Nanobody Mutations at the Surface of a Limpet Globin

What is the target? It is a globin from Patellogastropoda, the true limpets, and the sequence used may be one domain of a longer protein. Globins are typically heme proteins that bind oxygen. The binder is a nanobody, a single antibody domain that reaches its target mainly through three loops, CDR1 to CDR3.

Target sequence: MACAITGLTAAEKSLVAEAWKNISPKKKDYGVELFMSLFTAHPDALDHFKNFPSKNLDEIKNTADMRAHAAAVMYALDSLVDNLEDPECMVGLIRKIARNHKSRGIGKSRFEQLRGIFGNFLDTSLGGKSNATTKGAWDKFLHFTNNQIETMQA

Starting nanobody, the first template: QVQLQESGGGLVQAGGSLRLSCAASGHTSSIKAVGWFRQAPGKEREFVGAISWDNGLTSYADSVKDRFTISRDNAKNTVYLEMNNLKPEDTAVYYCAALKGYYPSILNPNNYNYWGQGTQVTVSS

Where does the nanobody sit? Residues are numbered sequentially along each chain. The site is mostly helical: Tyr30, Glu33 and Met36 lie on one stretch, Leu57, Asp58 and Lys61 on another, and Asn120, Asp123 and Thr124 on a third, with a loop at Gly127 to Lys129 alongside. It therefore mixes charged side chains with greasy patches. In the starting model, the binder's Lys32 (CDR1) pairs with Asp58, CDR2 covers Glu33, Lys61 and Tyr30, and CDR3 runs from Met36 to Gly127.

How far can the results be trusted? Both the structures and the changes in binding described here are a computer model's predictions; nobody has observed them in an experiment.

1. What happens when two CDR2 residues change together, S52R and D54W? The variant is computed to be favorable, and it becomes the template. Ser52 hardly meets the target, whereas Arg52 forms a salt bridge with Glu33 and hydrogen-bonds to the backbone of Thr124. Asp54 gives up its salt bridge with Lys61, and Trp54 lies against Glu33 and Lys61 instead. Arginine's positive charge probably suits acidic Glu33, but the two mutations are not separated.

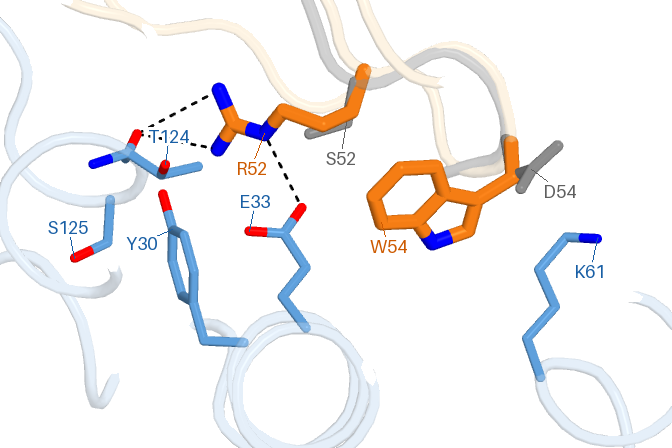
Close-up of S52R and D54W near the target's Glu33, Lys61 and Thr124, with the old side chains in gray, the new ones in orange and the target's residues in blue. Here and below, any dashes link polar atoms that lie close in one sampled model; a bond that most other predictions lack is treated as absent in the text.

2. Can tyrosine replace the CDR1 lysine, and threonine the CDR2 leucine, in K32Y with L57T? This variant is predicted to destabilize the complex strongly, so the template stays. Lys32 had a salt bridge with Asp58; Tyr32 hydrogen-bonds to Glu33 instead. Leu57 touched Lys26 and Tyr30, and Thr57 keeps only Tyr30. Binder Asn55 also loses its hydrogen bond to Glu33. A likely factor is that neutral tyrosine cannot replace lysine's charge beside Asp58.

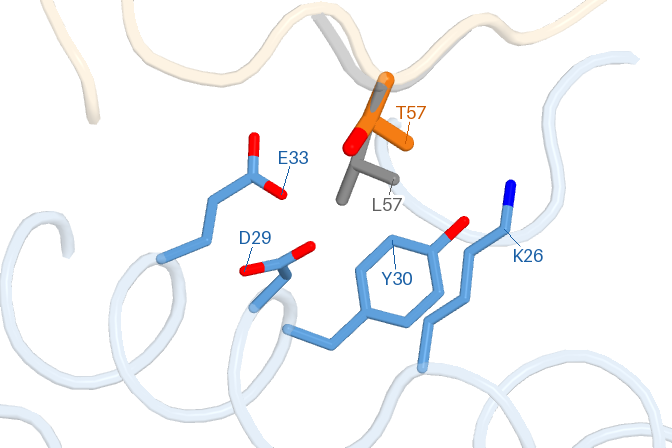
Close-up of L57T, with the target's Lys26, Asp29, Tyr30 and Glu33.

3. What if the two residues introduced first are changed again, as R52L and W54R? By the score the result is far inferior, and the template is kept. Arg52 had held Glu33 and the Thr124 backbone, while Trp54 lay on Glu33 and Lys61. The model finds no reliable placement for the new pair, so their contacts cannot be read. One plausible problem is that W54R sets a positive charge near Lys61.

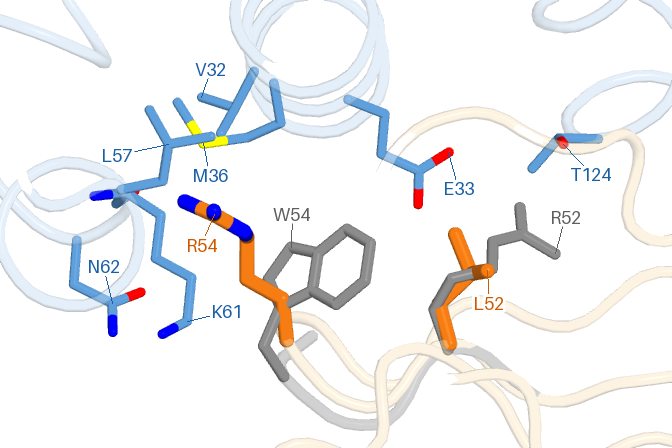
Close-up of R52L and W54R laid onto the earlier design's pose, with target residues including Glu33, Lys61 and Thr124.

4. Does position 52 tolerate having no side chain, in R52G combined with the CDR3 mutation I106L? The pair is computed to be highly unfavorable, and the template does not change. Arg52 had its salt bridge with Glu33, and Ile106 rested on Thr124. No dependable pose emerges for the variant. Glycine cannot supply the charge that met Glu33, which may explain part of the loss; the share due to I106L is unknown.

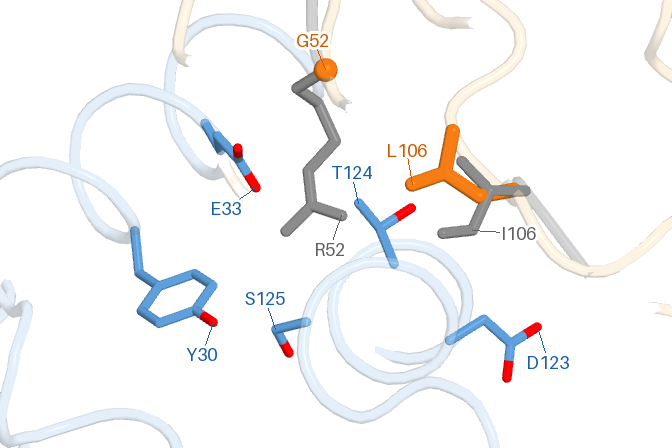
Close-up of R52G and I106L laid onto the earlier design's pose, with target residues including Glu33, Asp123 and Thr124.

5. Would larger aromatic side chains serve at two leucines, one in CDR2 and one in CDR3, through L57Y and L107F? The model expects a large loss of binding, and the template stands. Leu57 had touched Lys26 and Tyr30, and Leu107 had touched Asp123 and Gly127. Where the new rings would go remains unsettled. Their extra bulk may fit poorly, though neither mutation can be blamed alone.

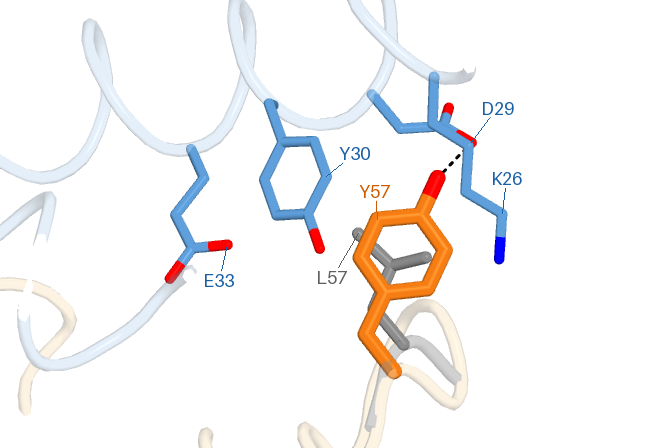
Close-up of L57Y, with the target's Lys26, Asp29, Tyr30 and Glu33.

6. How do S59Y, at the end of CDR2, and I106H, in CDR3, fare together? They are predicted to destabilize the complex greatly, leaving the template as it was. Ser59's side chain hydrogen-bonded to the backbone of Thr124, and Ile106 lay on that same threonine. The variant has no trustworthy pose to compare. Tyrosine is much larger than serine, so crowding near Thr124 is a reasonable suspicion.

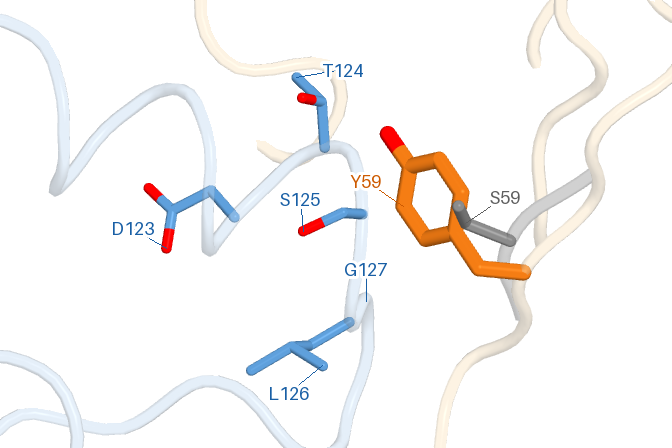
Close-up of S59Y, with the target's Asp123, Thr124, Ser125, Leu126 and Gly127.

7. Can CDR3 do without an aromatic residue at 102 and a greasy one at 107, in Y102T with L107Q? The variant is far inferior by the score, and the template is retained. Tyr102 had covered Met36, Leu57 and Lys61 and hydrogen-bonded to Asp58; Leu107 had met Asp123 and Gly127. The replacements cannot be placed with confidence. Threonine's small side chain offers much less surface than tyrosine's ring, a probable handicap.

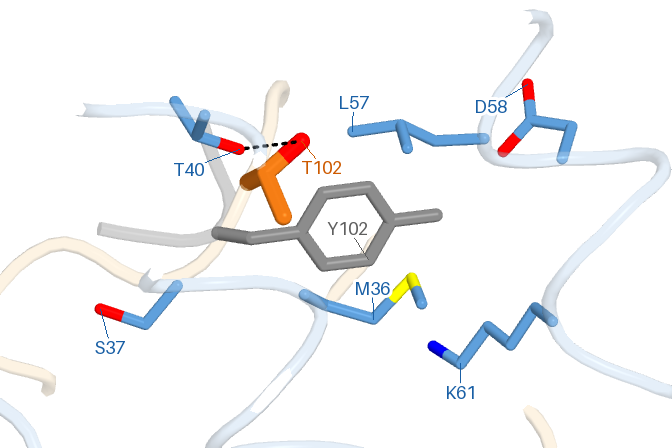
Close-up of Y102T, with target residues including Met36, Leu57, Asp58 and Lys61.

8. What do slightly longer polar side chains do in N55Q (CDR2) and S105E (CDR3)? This combination is computed to be strongly unfavorable, so the template carries on. Asn55 had hydrogen-bonded to Glu33, and Ser105 to Asp123. The model offers no firm arrangement for either replacement. Glu105 would bring a negative charge close to acidic Asp123, and repulsion there is a fair inference.

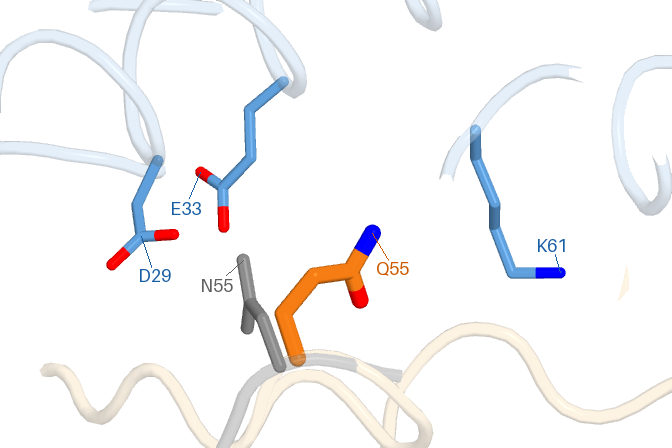
Close-up of N55Q laid onto the earlier design's pose, with the target's Asp29, Glu33 and Lys61.

9. Is histidine an adequate stand-in for arginine, and methionine for tyrosine, in R52H plus Y102M? The complex is predicted to be heavily destabilized, and the template holds. Arg52 had paired with Glu33, and Tyr102 had spanned Met36, Leu57 and Lys61 with a hydrogen bond to Asp58. No confident new contacts can be described. Histidine is usually less positively charged than arginine, which may weaken any pairing with Glu33.

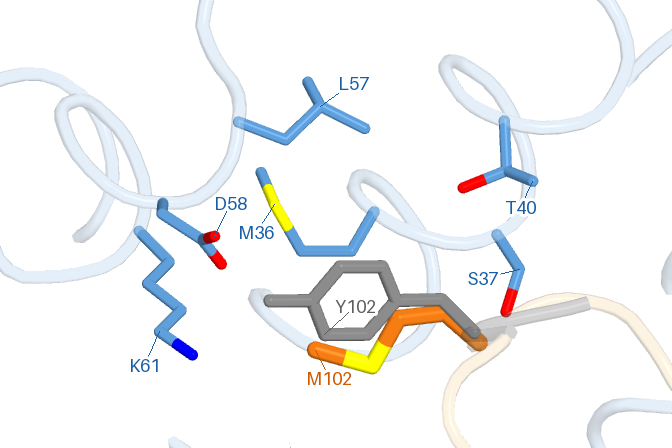
Close-up of Y102M, with target residues including Met36, Leu57, Asp58 and Lys61.

10. What follows from making CDR2 more hydrophobic with N55F while reshaping its neighbor with L57I? By the score, this variant is much inferior to the template, which remains in place. Asn55's hydrogen bond to Glu33 gives way to Phe55 lying on Val32 and Glu33. Ile57 touches Asp29 and Tyr30 but no longer Lys26. Elsewhere, Trp54 leaves Glu33, Asp62 leaves Gly128, and binder Lys32 comes near the target's Lys61. That approach of like charges is one possible cost.

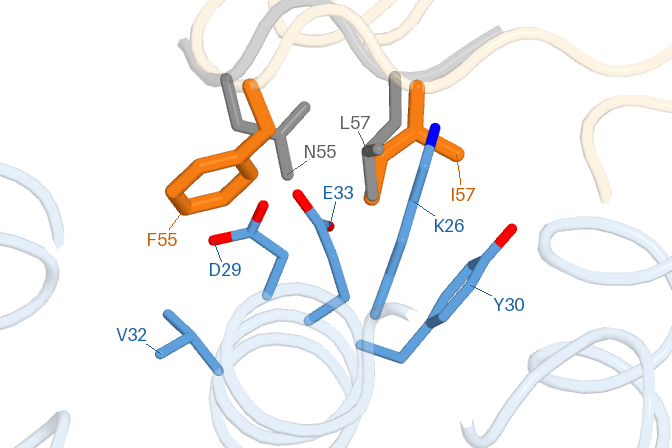
Close-up of N55F and L57I, with the target's Lys26, Asp29, Tyr30, Val32 and Glu33.

11. Does a different greasy pair, N55L with L57V, behave otherwise? It is computed to be very unfavorable, and the template is unchanged. Leu55 touches Glu33 without Asn55's hydrogen bond, and Val57 keeps Tyr30 but not Lys26. Away from the mutations, Arg52 loses its bond to the Thr124 backbone, Tyr103 loses its backbone bond to Asn120, and Asp62 parts from Gly128. These lost polar contacts may contribute to the result.

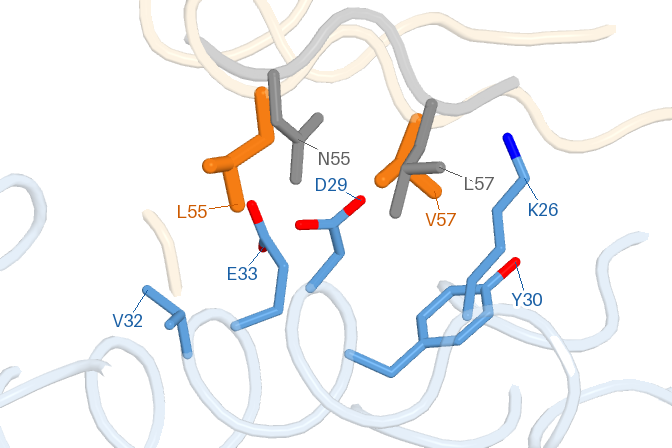
Close-up of N55L and L57V, with the target's Lys26, Asp29, Tyr30, Val32 and Glu33.

12. How does the Glu33 neighborhood respond to R52Y and N55E, both in CDR2? A severe loss of binding is predicted, and the template persists. Arg52 had made a salt bridge with Glu33, and Asn55 a hydrogen bond to it. The altered side chains have no reliable positions. Together the mutations remove a positive charge and add a negative one near an acidic residue, which plausibly works against binding.

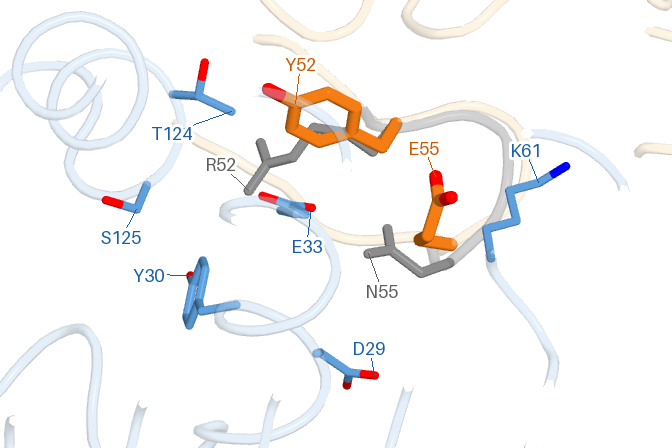
Close-up of R52Y and N55E laid onto the earlier design's pose, with target residues including Tyr30, Glu33, Lys61 and Thr124.

13. Do CDR2 residues that make no steady contact with the target matter, as tested by W53L and G56D? The variant is predicted to destabilize the complex by a wide margin, so the template stays put. Neither position touches the target steadily before or after. CDR3 shifts instead: Tyr102 gains a backbone bond to Ser37, Tyr103 touches Ser37, and a backbone bond to Asn120 passes from Tyr103 to Ser105. These contacts do not explain so large a drop.

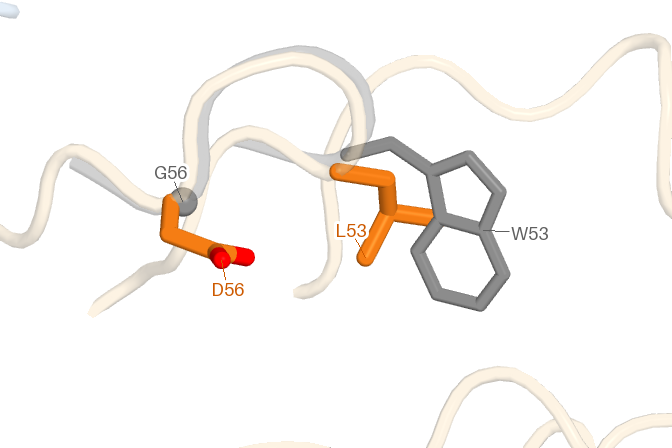
Close-up of W53L and G56D, where no target residue is close enough to be drawn.

14. What if W53L is paired with the loss of a CDR3 side chain, L107G? The outcome is far inferior by the score, and the template is not replaced. Leu107's contacts with Asp123 and Gly127 disappear, while position 53 still meets nothing steadily. Arg52 loses its touch and hydrogen bond at Thr124, and Tyr103 its backbone bond to Asn120. New contacts at Glu33, Ser37 and Lys129 do not compensate. Glycine's lack of a greasy side chain probably hurts, but W53L could also contribute.

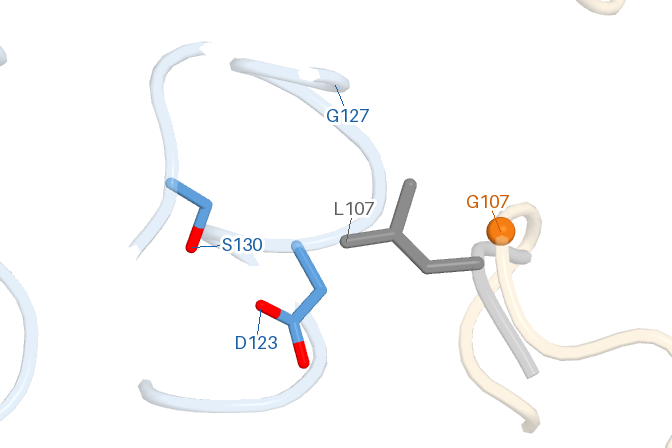
Close-up of L107G, with the target's Asp123, Gly127 and Ser130.

15. What do two adjacent leucines in CDR2 do, in W54L with N55L? The variant is computed to be favorable, and both mutations enter the template alongside Arg52. Leu54 keeps Trp54's contact with Lys61 but leaves Glu33. Leu55 trades Asn55's hydrogen bond to Glu33 for contact with Asp29 and Val32, and Leu57 now also reaches Glu33. Tyr102 gives up Leu57 and its bond to Asp58. Nonpolar leucine plausibly suits Val32, though the credit belongs to the pair.

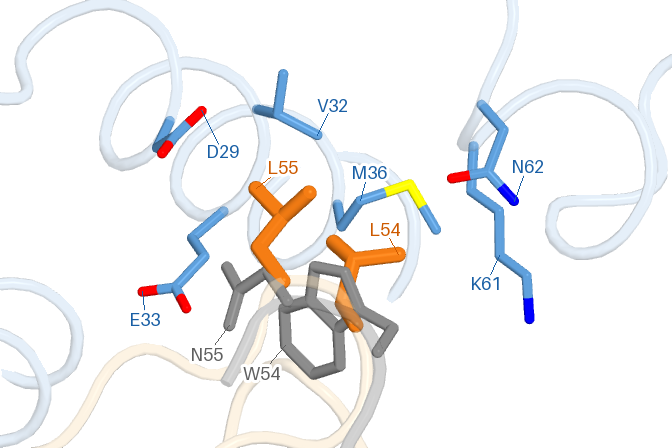
Close-up of W54L and N55L, with target residues including Asp29, Val32, Glu33 and Lys61.

16. Can the updated template accept Y102I and P104D in CDR3? It is predicted to lose a great deal of stability in the complex, and the mutations are not kept. Tyr102 had rested on Met36, while Pro104 only grazed Asn120 and Thr124. The variant's pose is too uncertain to interpret. Isoleucine is greasy but lacks tyrosine's aromatic ring, which may matter beside Met36.

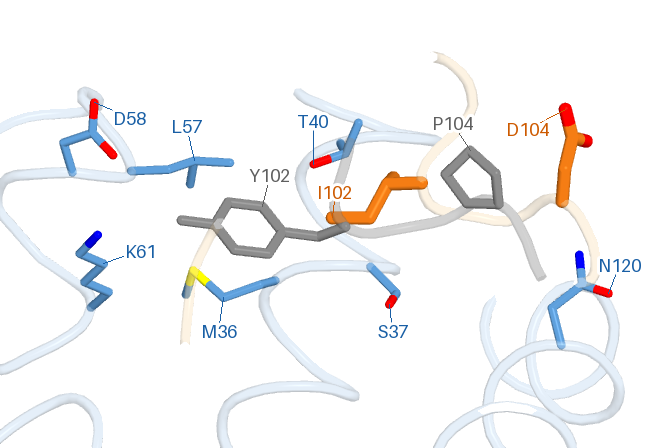
Close-up of Y102I and P104D, with target residues including Met36, Leu57, Asp58 and Asn120.

17. Does K32Y fare differently on this template, now joined by P104F in CDR3? The pair is computed to be markedly unfavorable, and the template is left alone. Tyr32 again exchanges the Asp58 salt bridge for contact and a hydrogen bond with Glu33. Phe104 still only skims Asn120 and Thr124. Leu54, Leu55 and Leu57 gain contacts at Asn62, Glu33 and Lys26, yet Tyr103 loses its side-chain bond and packing at Asn120. The missing positive charge opposite Asp58 is a plausible cause.

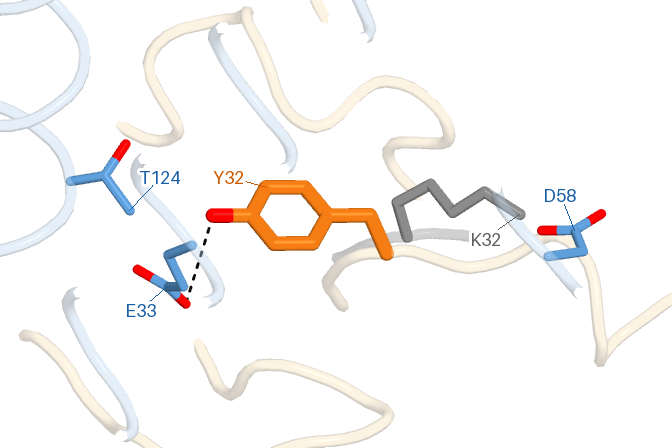
Close-up of K32Y, with the target's Glu33, Asp58 and Thr124.

Which design stands at the end? It is the variant with Arg52, Leu54 and Leu55, predicted to be far superior to the starting nanobody, with a confidently modelled interface.

Final sequence: QVQLQESGGGLVQAGGSLRLSCAASGHTSSIKAVGWFRQAPGKEREFVGAIRWLLGLTSYADSVKDRFTISRDNAKNTVYLEMNNLKPEDTAVYYCAALKGYYPSILNPNNYNYWGQGTQVTVSS

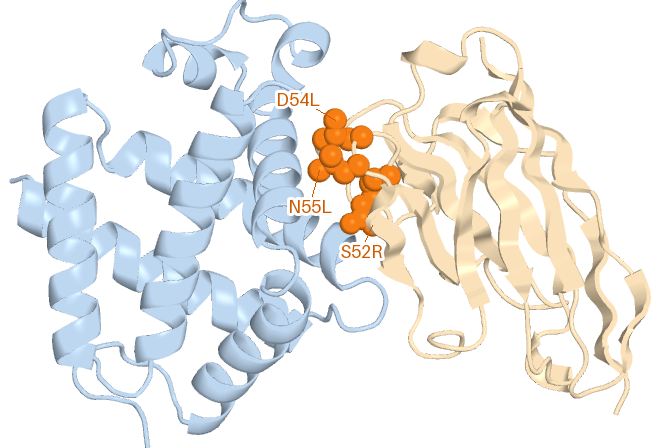
The whole final complex, with the target in pale blue, the binder in pale orange and the side chains that differ from the start shown as orange spheres.

What does this target want from a binder? The predictions favor positive charge opposite its acidic residues: Lys32 facing Asp58, and Arg52 facing Glu33. Tyrosine at 32, and leucine, glycine, histidine or tyrosine at 52, all appear in strongly unfavorable variants. In CDR2, leucines at 54 and 55 are favored as a pair over Lys61, Asp29 and Val32. Leu55 depends on its company, since it also appears in a poor variant with L57V. Position 57 favors leucine itself; threonine, tyrosine, isoleucine and valine all coincide with large losses.

Ser59, small and polar, is worth keeping against the Thr124 backbone. In CDR3, the predictions favor an aromatic tyrosine at 102 over Met36, Ser105 beside Asp123, Ile106 on Thr124, and a leucine at 107 near Asp123 and Gly127. It seems wise to avoid added negative charge near Glu33 or Asp123, and to leave Trp53 alone even though it makes no steady contact. Because every variant carries two mutations, these are leanings for each position, not isolated effects.